# Substitutions in a minibinder against a PTS EIIB domain

The target was a PTS EIIB type-5 domain-containing protein from Bacillota, possibly represented by a single domain.

Target sequence: MDQPIVCISPGPRGWGIPLEVSISDKRRKIVCIAGGGIHPVAKRIAELSGGEAVDGFTTIVPDAETACVVVNCGGTLRLGLFPKKGLKTVNINPVSPSGPFAAFIKPGIYVSAVGLAQIQVKKEESP

Starting minibinder, 76 residues: GNPLLDRIVKRVFERLMEMGGLNEYQAAYEAEKLSRRFFLMLAPGSPEERERRYKRNQARLERMIYEAVERRKAQQ

Computed backbone of the complex, before any changes:
Amino acid sequence: MDQPIVCISPGPRGWGIPLEVSISDKRRKIVCIAGGGIHPVAKRIAELSGGEAVDGFTTIVPDAETACVVVNCGGTLRLGLFPKKGLKTVNINPVSPSGPFAAFIKPGIYVSAVGLAQIQVKKEESP
Amino acid sequence: GNPLLDRIVKRVFERLMEMGGLNEYQAAYEAEKLSRRFFLMLAPGSPEERERRYKRNQARLERMIYEAVERRKAQQ
Repeated sequence: MDQPIVCISPGPRGWGIPLEVSISDKRRKIVCIAGGGIHPVAKRIAELSGGEAVDGFTTIVPDAETACVVVNCGGTLRLGLFPKKGLKTVNINPVSPSGPFAAFIKPGIYVSAVGLAQIQVKKEESP
Repeated sequence: GNPLLDRIVKRVFERLMEMGGLNEYQAAYEAEKLSRRFFLMLAPGSPEERERRYKRNQARLERMIYEAVERRKAQQ
């Protein structure tokens, strides 16, 4: 069976276009760097994708194993750091691209204002 | 965004990565927290006044960076 594709849409006043996240044998980790452990958004993405939610503050996850990164930040650095590394980034906060790495934040790699309602399994299109 | 805050957070992040003892996620998180706190101490006044205070407070910034690394090491 095909691996599920999880579609993560921007929430109200959020930035970006929907991201698609799927896992593979090698790339399975949903790395949460939101503070306070693993946020429900990261858990939901992992649940629906079949991946593993990980607290990035306590566990070092290589970029090659990272399916996406979940942040909850109104700040400046983390918004662009992970897009700069080519990692899909989901921000619970509604913040638009900013910070010293803002140039790396392109549609298709960063989405903001994400809550549980924004996380859905992509349905196959078939006549 | 704020150009001075962006410069500070990038500098602090790079400095934290140079010192070692933090992974990249920890360094990024600490850089954001530390830079906002330091920037608030500079915030009154014009951009030119803030730039002058930034230059005058380099030793304080370096102390704050060192203390952040030592705090993380103590939590190991």

The site combined loops with a helical stretch. Binder helix 1 lay against target L77, L81, G99 and P100. On binder helix 2, Y25 occupied a hydrophobic pocket lined by target V31, I33 and F82, while binder E24 and E32 paired with target K85 and R78, respectively.

All structures and binding effects were computed rather than measured, and may be mistaken. Each mutant was made from, and compared with, the best design so far, called the baseline.

## D6N, E24W and A31V

The mutant combining D6N, E24W and A31V ranked lower than the starting design and could not be placed reliably on the target. Tryptophan removed the charge that had paired with target K85, and valine added bulk near target L77, but no single substitution could be blamed.

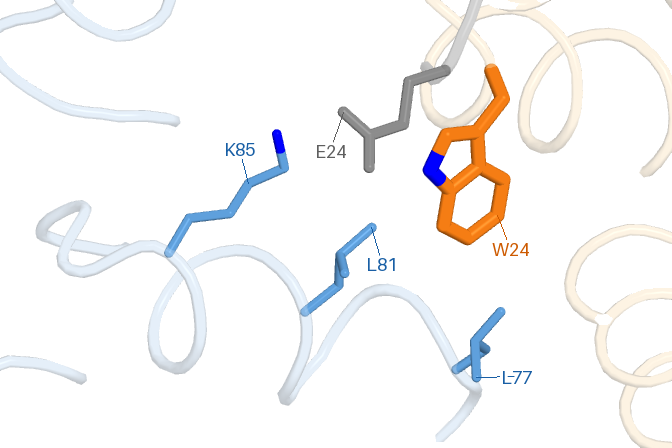
E24W beside target L77, L81 and K85, with the old side chain gray, the new one orange and target residues blue. Each close-up shows one of several predicted models, with close polar atoms joined by dashes; the text follows the consensus of the predictions, so the two can differ.

## D6H

D6H left predicted binding essentially unchanged. Histidine kept the aspartate's packing against target G99 and P100 and also reached target T76, without evident benefit. The starting design remained the baseline.

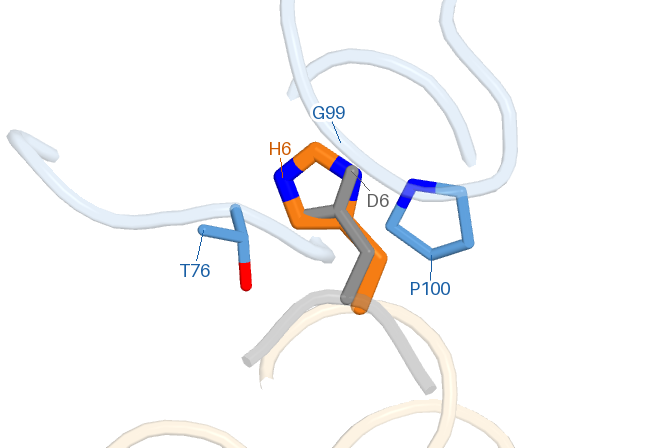
D6H with target T76, G99 and P100.

## A28F, Y29E and E32F

Together, A28F, Y29E and E32F gave a poorer predicted binder, with no dependable binding geometry. The original helix 2 residues had all packed against target R78. Crowding, loss of the tyrosine ring or loss of the salt bridge could each have contributed.

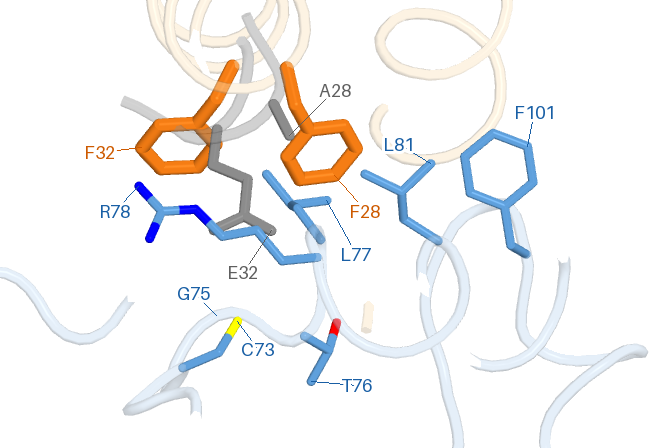
E32F and A28F with target T76, L77, R78 and L81.

## Y25W, A31L and E32F

The Y25W, A31L and E32F mutant scored below the baseline, and its position on the target was uncertain. Tryptophan may have been too large for the pocket, while phenylalanine could not reproduce the hydrogen bonds from binder E32 to the backbone of target L77 and R78.

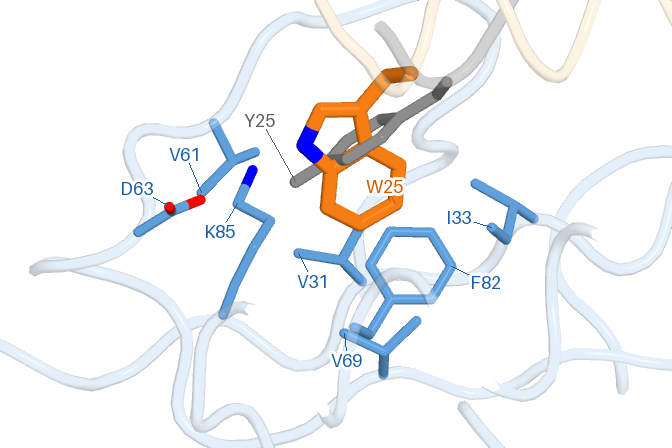
Y25W with target V31, I33, V61 and F82.

## D6Y

Predicted binding improved with D6Y, which entered the baseline. Like aspartate, tyrosine packed against target G99 and P100, but it also hydrogen-bonded to the backbone of that glycine. Nearby, binder L5 gained contact with target T76. Aromatic rings often sit well against glycine and proline, although the contribution of each contact was unclear.

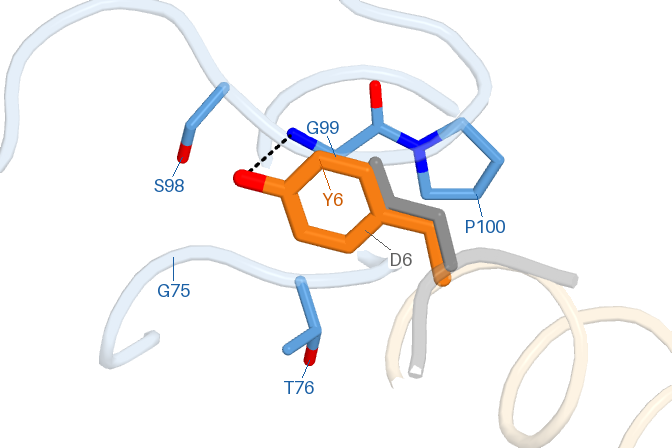
D6Y with target T76, S98, G99 and P100.

## Y6F

The Y6F mutant ranked about level with the baseline, so tyrosine stayed. Phenylalanine lay along target S98, G99 and P100 without the hydrogen bond, suggesting that the tyrosine hydroxyl contributed little.

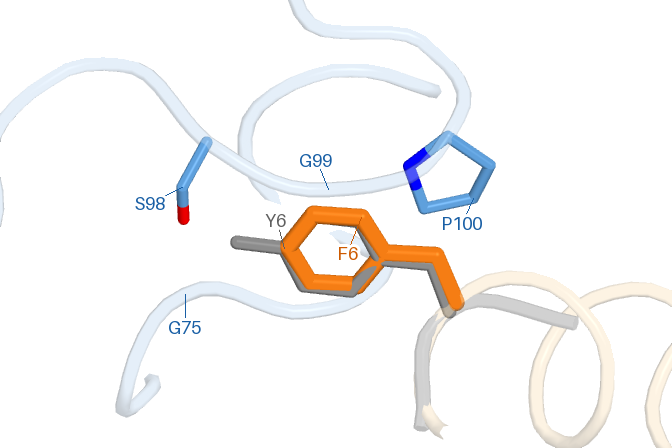
Y6F with target S98, G99 and P100.

## Y6M, Y25L and A28V

Combining Y6M, Y25L and A28V reduced predicted binding and left no trustworthy model of the complex. Leucine could not replace the hydrogen bond from binder Y25 to the backbone of target V61, and probably filled less of the pocket. Its effect was inseparable from those of methionine near target P100 and valine near target R78.

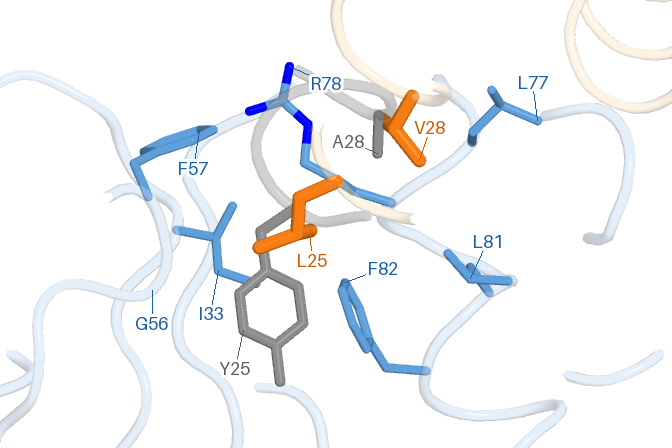
Y25L and A28V with target I33, R78 and F82.

## Q26L, Y29F and R72K

Q26L, Y29F and R72K made little difference to predicted binding and were not kept. Leucine still packed against target F57 but lost glutamine's hydrogen bond to its backbone, and lysine lost arginine's glancing contact with the same residue. Phenylalanine preserved the packing against target F57 and R78, so a ring without a hydroxyl appeared adequate at binder position 29.

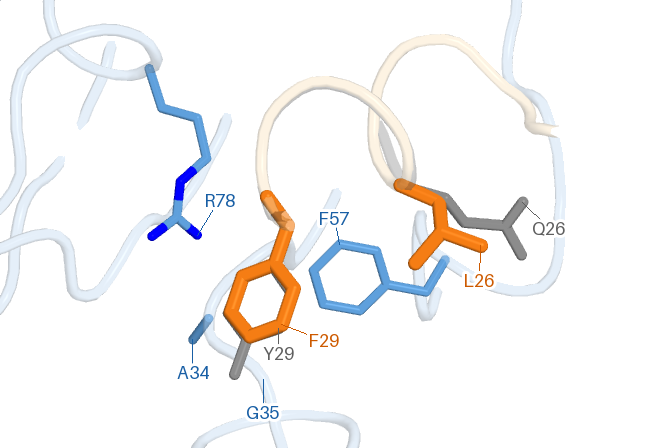
Y29F and Q26L with target A34, G35, F57 and R78.

## A28H, Y29W and E32D

With A28H, Y29W and E32D, the design was expected to be a much weaker binder. No reliable complex emerged. Aspartate retained the charge but may have been too short to reach the backbone of target L77 and R78, while the larger histidine and tryptophan may have crowded that arginine.

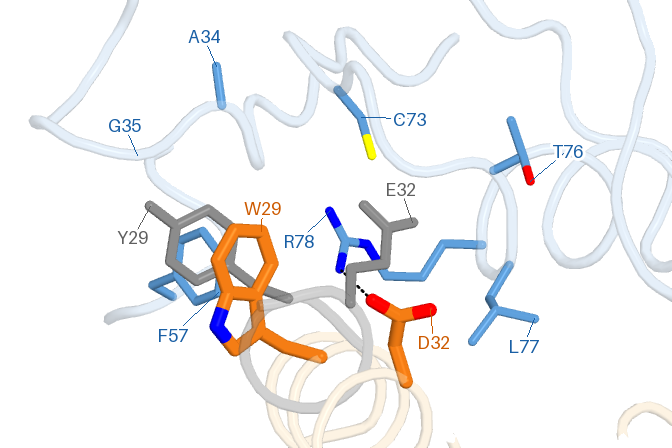
E32D and Y29W with target F57, L77 and R78.

## E32K

E32K alone scored far below the baseline, and the binder could not be positioned with confidence. Glutamate had accepted hydrogen bonds from the target backbone and formed a salt bridge with target R78. Lysine could do neither and brought a like charge toward the arginine, which probably explained the loss.

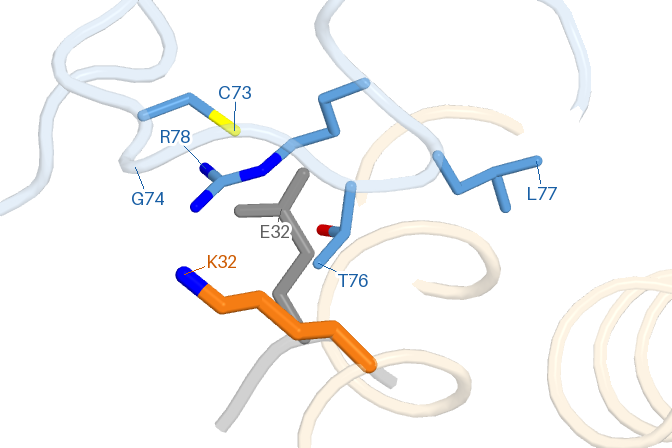
E32K with target C73, T76, L77 and R78.

## R36E

R36E produced a far better predicted binder and was carried forward. Arginine at this helix 2 position had made no persistent target contact, whereas glutamate packed against and hydrogen-bonded to target T76. The charge reversal may also have suited the region around target R78. The gain came even though binder A28 lost contact with that arginine and the positive binder K33 now lay close to it.

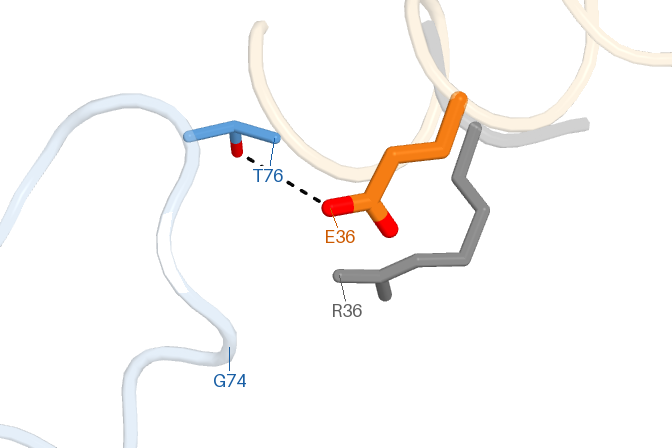
R36E with target G74 and T76.

## L5R, E24G and E32Q

The mutant carrying L5R, E24G and E32Q ranked far lower, with its binding mode unresolved. It lacked the acidic partners of target K85 and R78, as well as the leucine beside target T76. Any of these losses could have mattered.

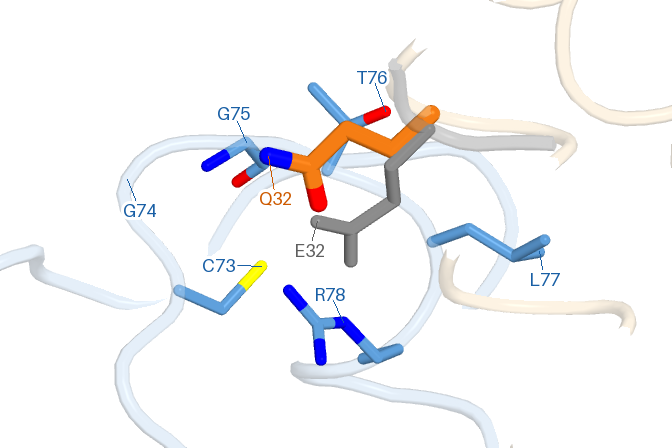
E32Q with target C73, T76, L77 and R78.

## L5R

On its own, L5R greatly reduced predicted binding. Leucine on helix 1 had rested against target T76, but arginine only grazed it, and binder E36 lost its hydrogen bond to that threonine. Binder Y25 also lost contact with target I60. The leucine may therefore have helped to seat other parts of the interface.

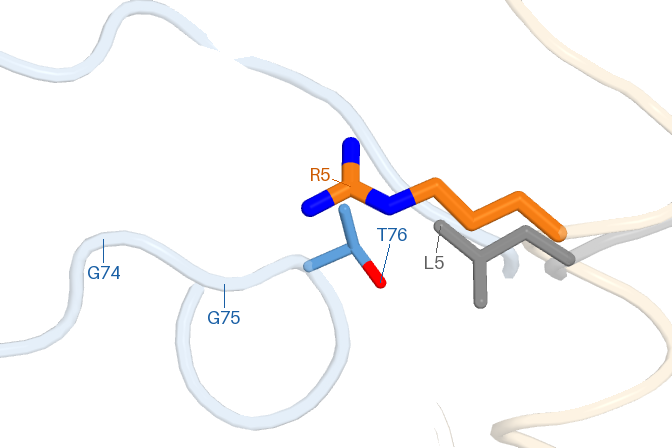
L5R with target G74, G75 and T76.

## Y25K, Y29F and E32K

A much poorer predicted binder resulted from Y25K, Y29F and E32K, and no convincing placement was found. E32K had already been damaging alone and might have sufficed here. Burying lysine in the hydrophobic pocket used by binder Y25 would probably have been costly too.

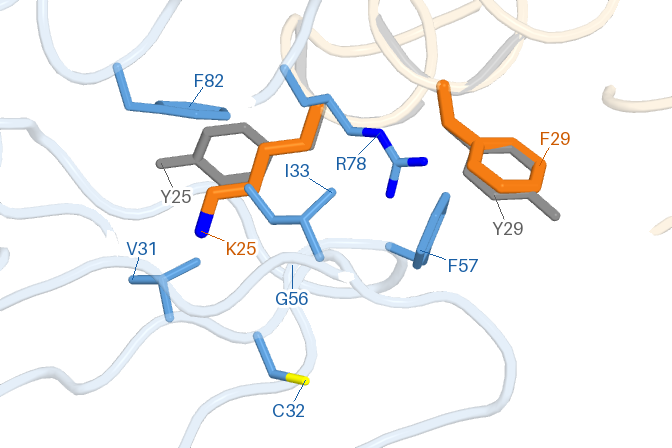
Y25K and Y29F, overlaid on the baseline pose, with target I33, F57, R78 and F82.

## R72Y

The R72Y mutant scored above the baseline and replaced it. Arginine on helix 3 had packed against target F57, whereas tyrosine only brushed it, so the contacts did not explain the improvement.

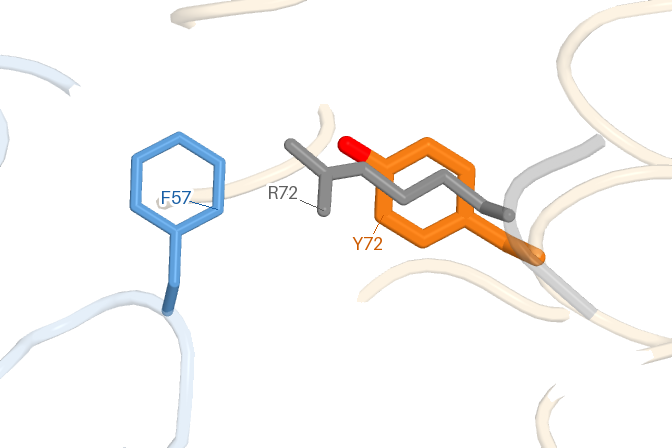
R72Y with target F57.

## E24K, E32P and E36S

Predicted binding fell sharply with E24K, E32P and E36S, leaving the bound arrangement in doubt. The glutamates had engaged target K85, R78 and T76, respectively. Beyond their removal, lysine may have repelled target K85, and proline may have distorted binder helix 2.

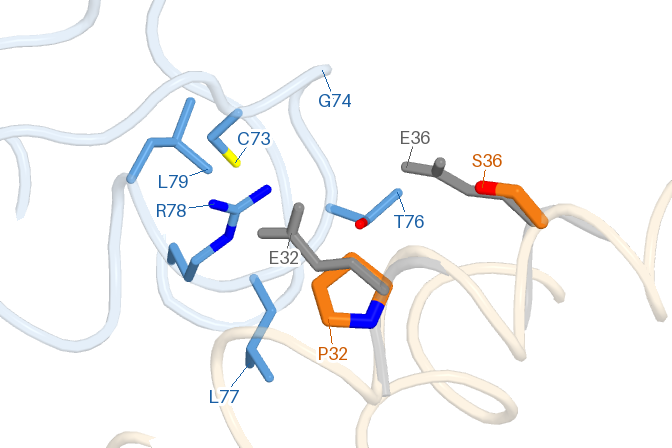
E32P and E36S, overlaid on the baseline pose, with target T76, L77 and R78.

## Y6N

Y6N scored about the same as the baseline and was not adopted. Asparagine kept contact with target G99 and P100 but lost the backbone hydrogen bond and the packing against target S98. A ring thus seemed dispensable in this background, cautioning against a simple aromatic explanation for the D6Y gain.

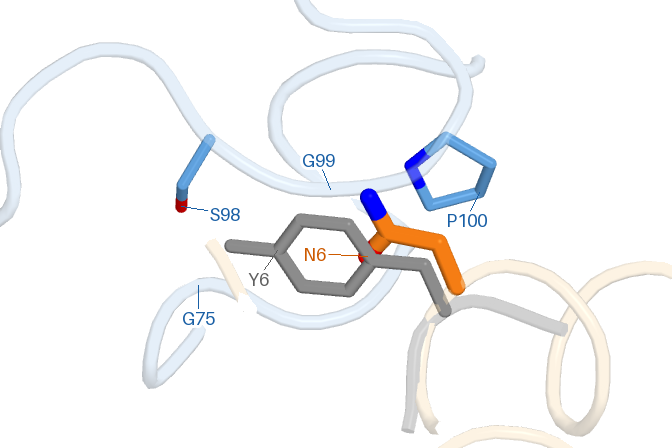
Y6N with target S98, G99 and P100.

## Y29E

The Y29E mutant was expected to be a far weaker binder. Glutamate still touched target F57 and R78 but no longer target G35. Binder Q26 lost its packing against target F57, helix 1 lost some contacts, and binder E24 approached the like charge of target D63. Since phenylalanine had been tolerated in a combined mutant, this surface probably favored a broad ring over a carboxylate, despite the nearby arginine.

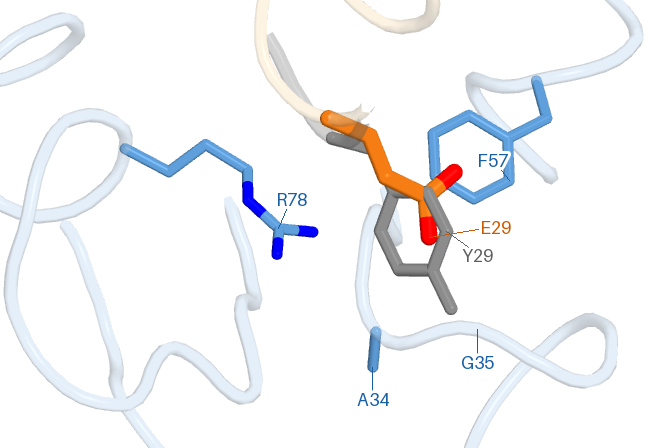
Y29E with target A34, G35, F57 and R78.

## M41E, A43G and R56K

The combination of M41E, A43G and R56K ranked higher and became the baseline. These positions lay in binder helix 2, a loop and helix 3, respectively, and none held a stable target contact before or after. An indirect effect on the fold or surface charge was possible, but the contacts offered no explanation.

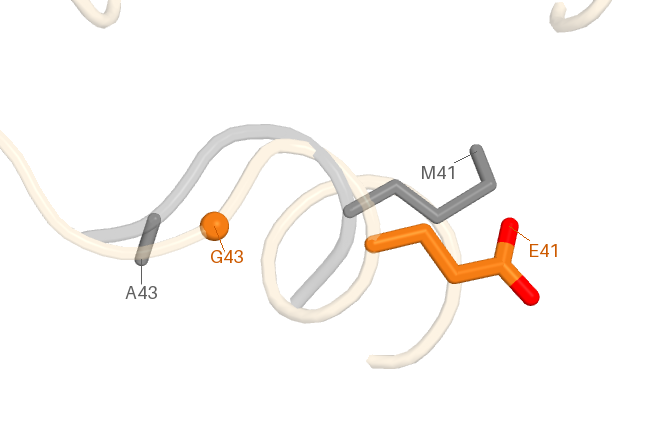
M41E and A43G, with no target residue near enough to be drawn.

## The resulting design

The best design carried D6Y, R36E, M41E, A43G, R56K and R72Y. It ranked far higher than the start, and its interface was predicted with confidence.

Final sequence: GNPLLYRIVKRVFERLMEMGGLNEYQAAYEAEKLSERFFLELGPGSPEERERRYKKNQARLERMIYEAVERYKAQQ

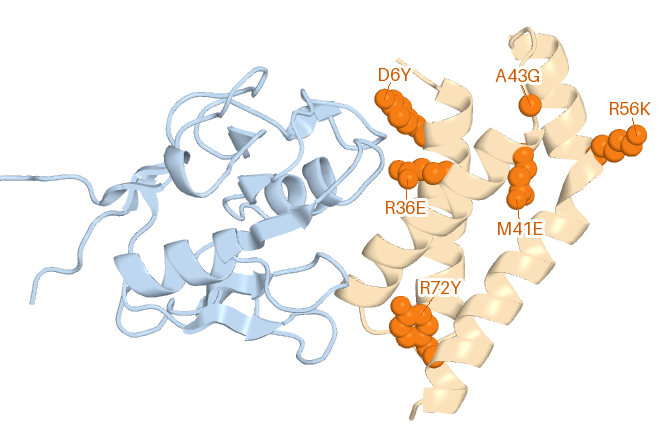
The final complex, with the target pale blue, the binder pale orange and side chains that differ from the start as orange spheres.

## What the target wants from a binder

The predictions favored an interface built around binder helix 2, with glutamate at position 32 to engage target R78 and the adjacent backbone, and glutamate at 36 to hydrogen-bond to target T76. An aromatic ring at binder position 29 suited target F57 and R78. Binder Y25 in the hydrophobic pocket and E24 opposite target K85 also appeared worth keeping, although they were changed only in combinations.

On binder helix 1, leucine was strongly preferred to arginine at position 5. Tyrosine improved on aspartate at 6, but phenylalanine and asparagine each roughly matched it where tried. Binder V9 and F13 supplied hydrophobic packing against target L77 and were never varied. On helix 3, tyrosine was favored over arginine at 72, and it packed against target F57 in the final model.

The clearest things to avoid, according to the predictions, were positive side chains at binder positions 5, 32 and 36, and a negative one at 29. Every mutant that replaced binder E32 ranked lower, although only lysine was tested there alone.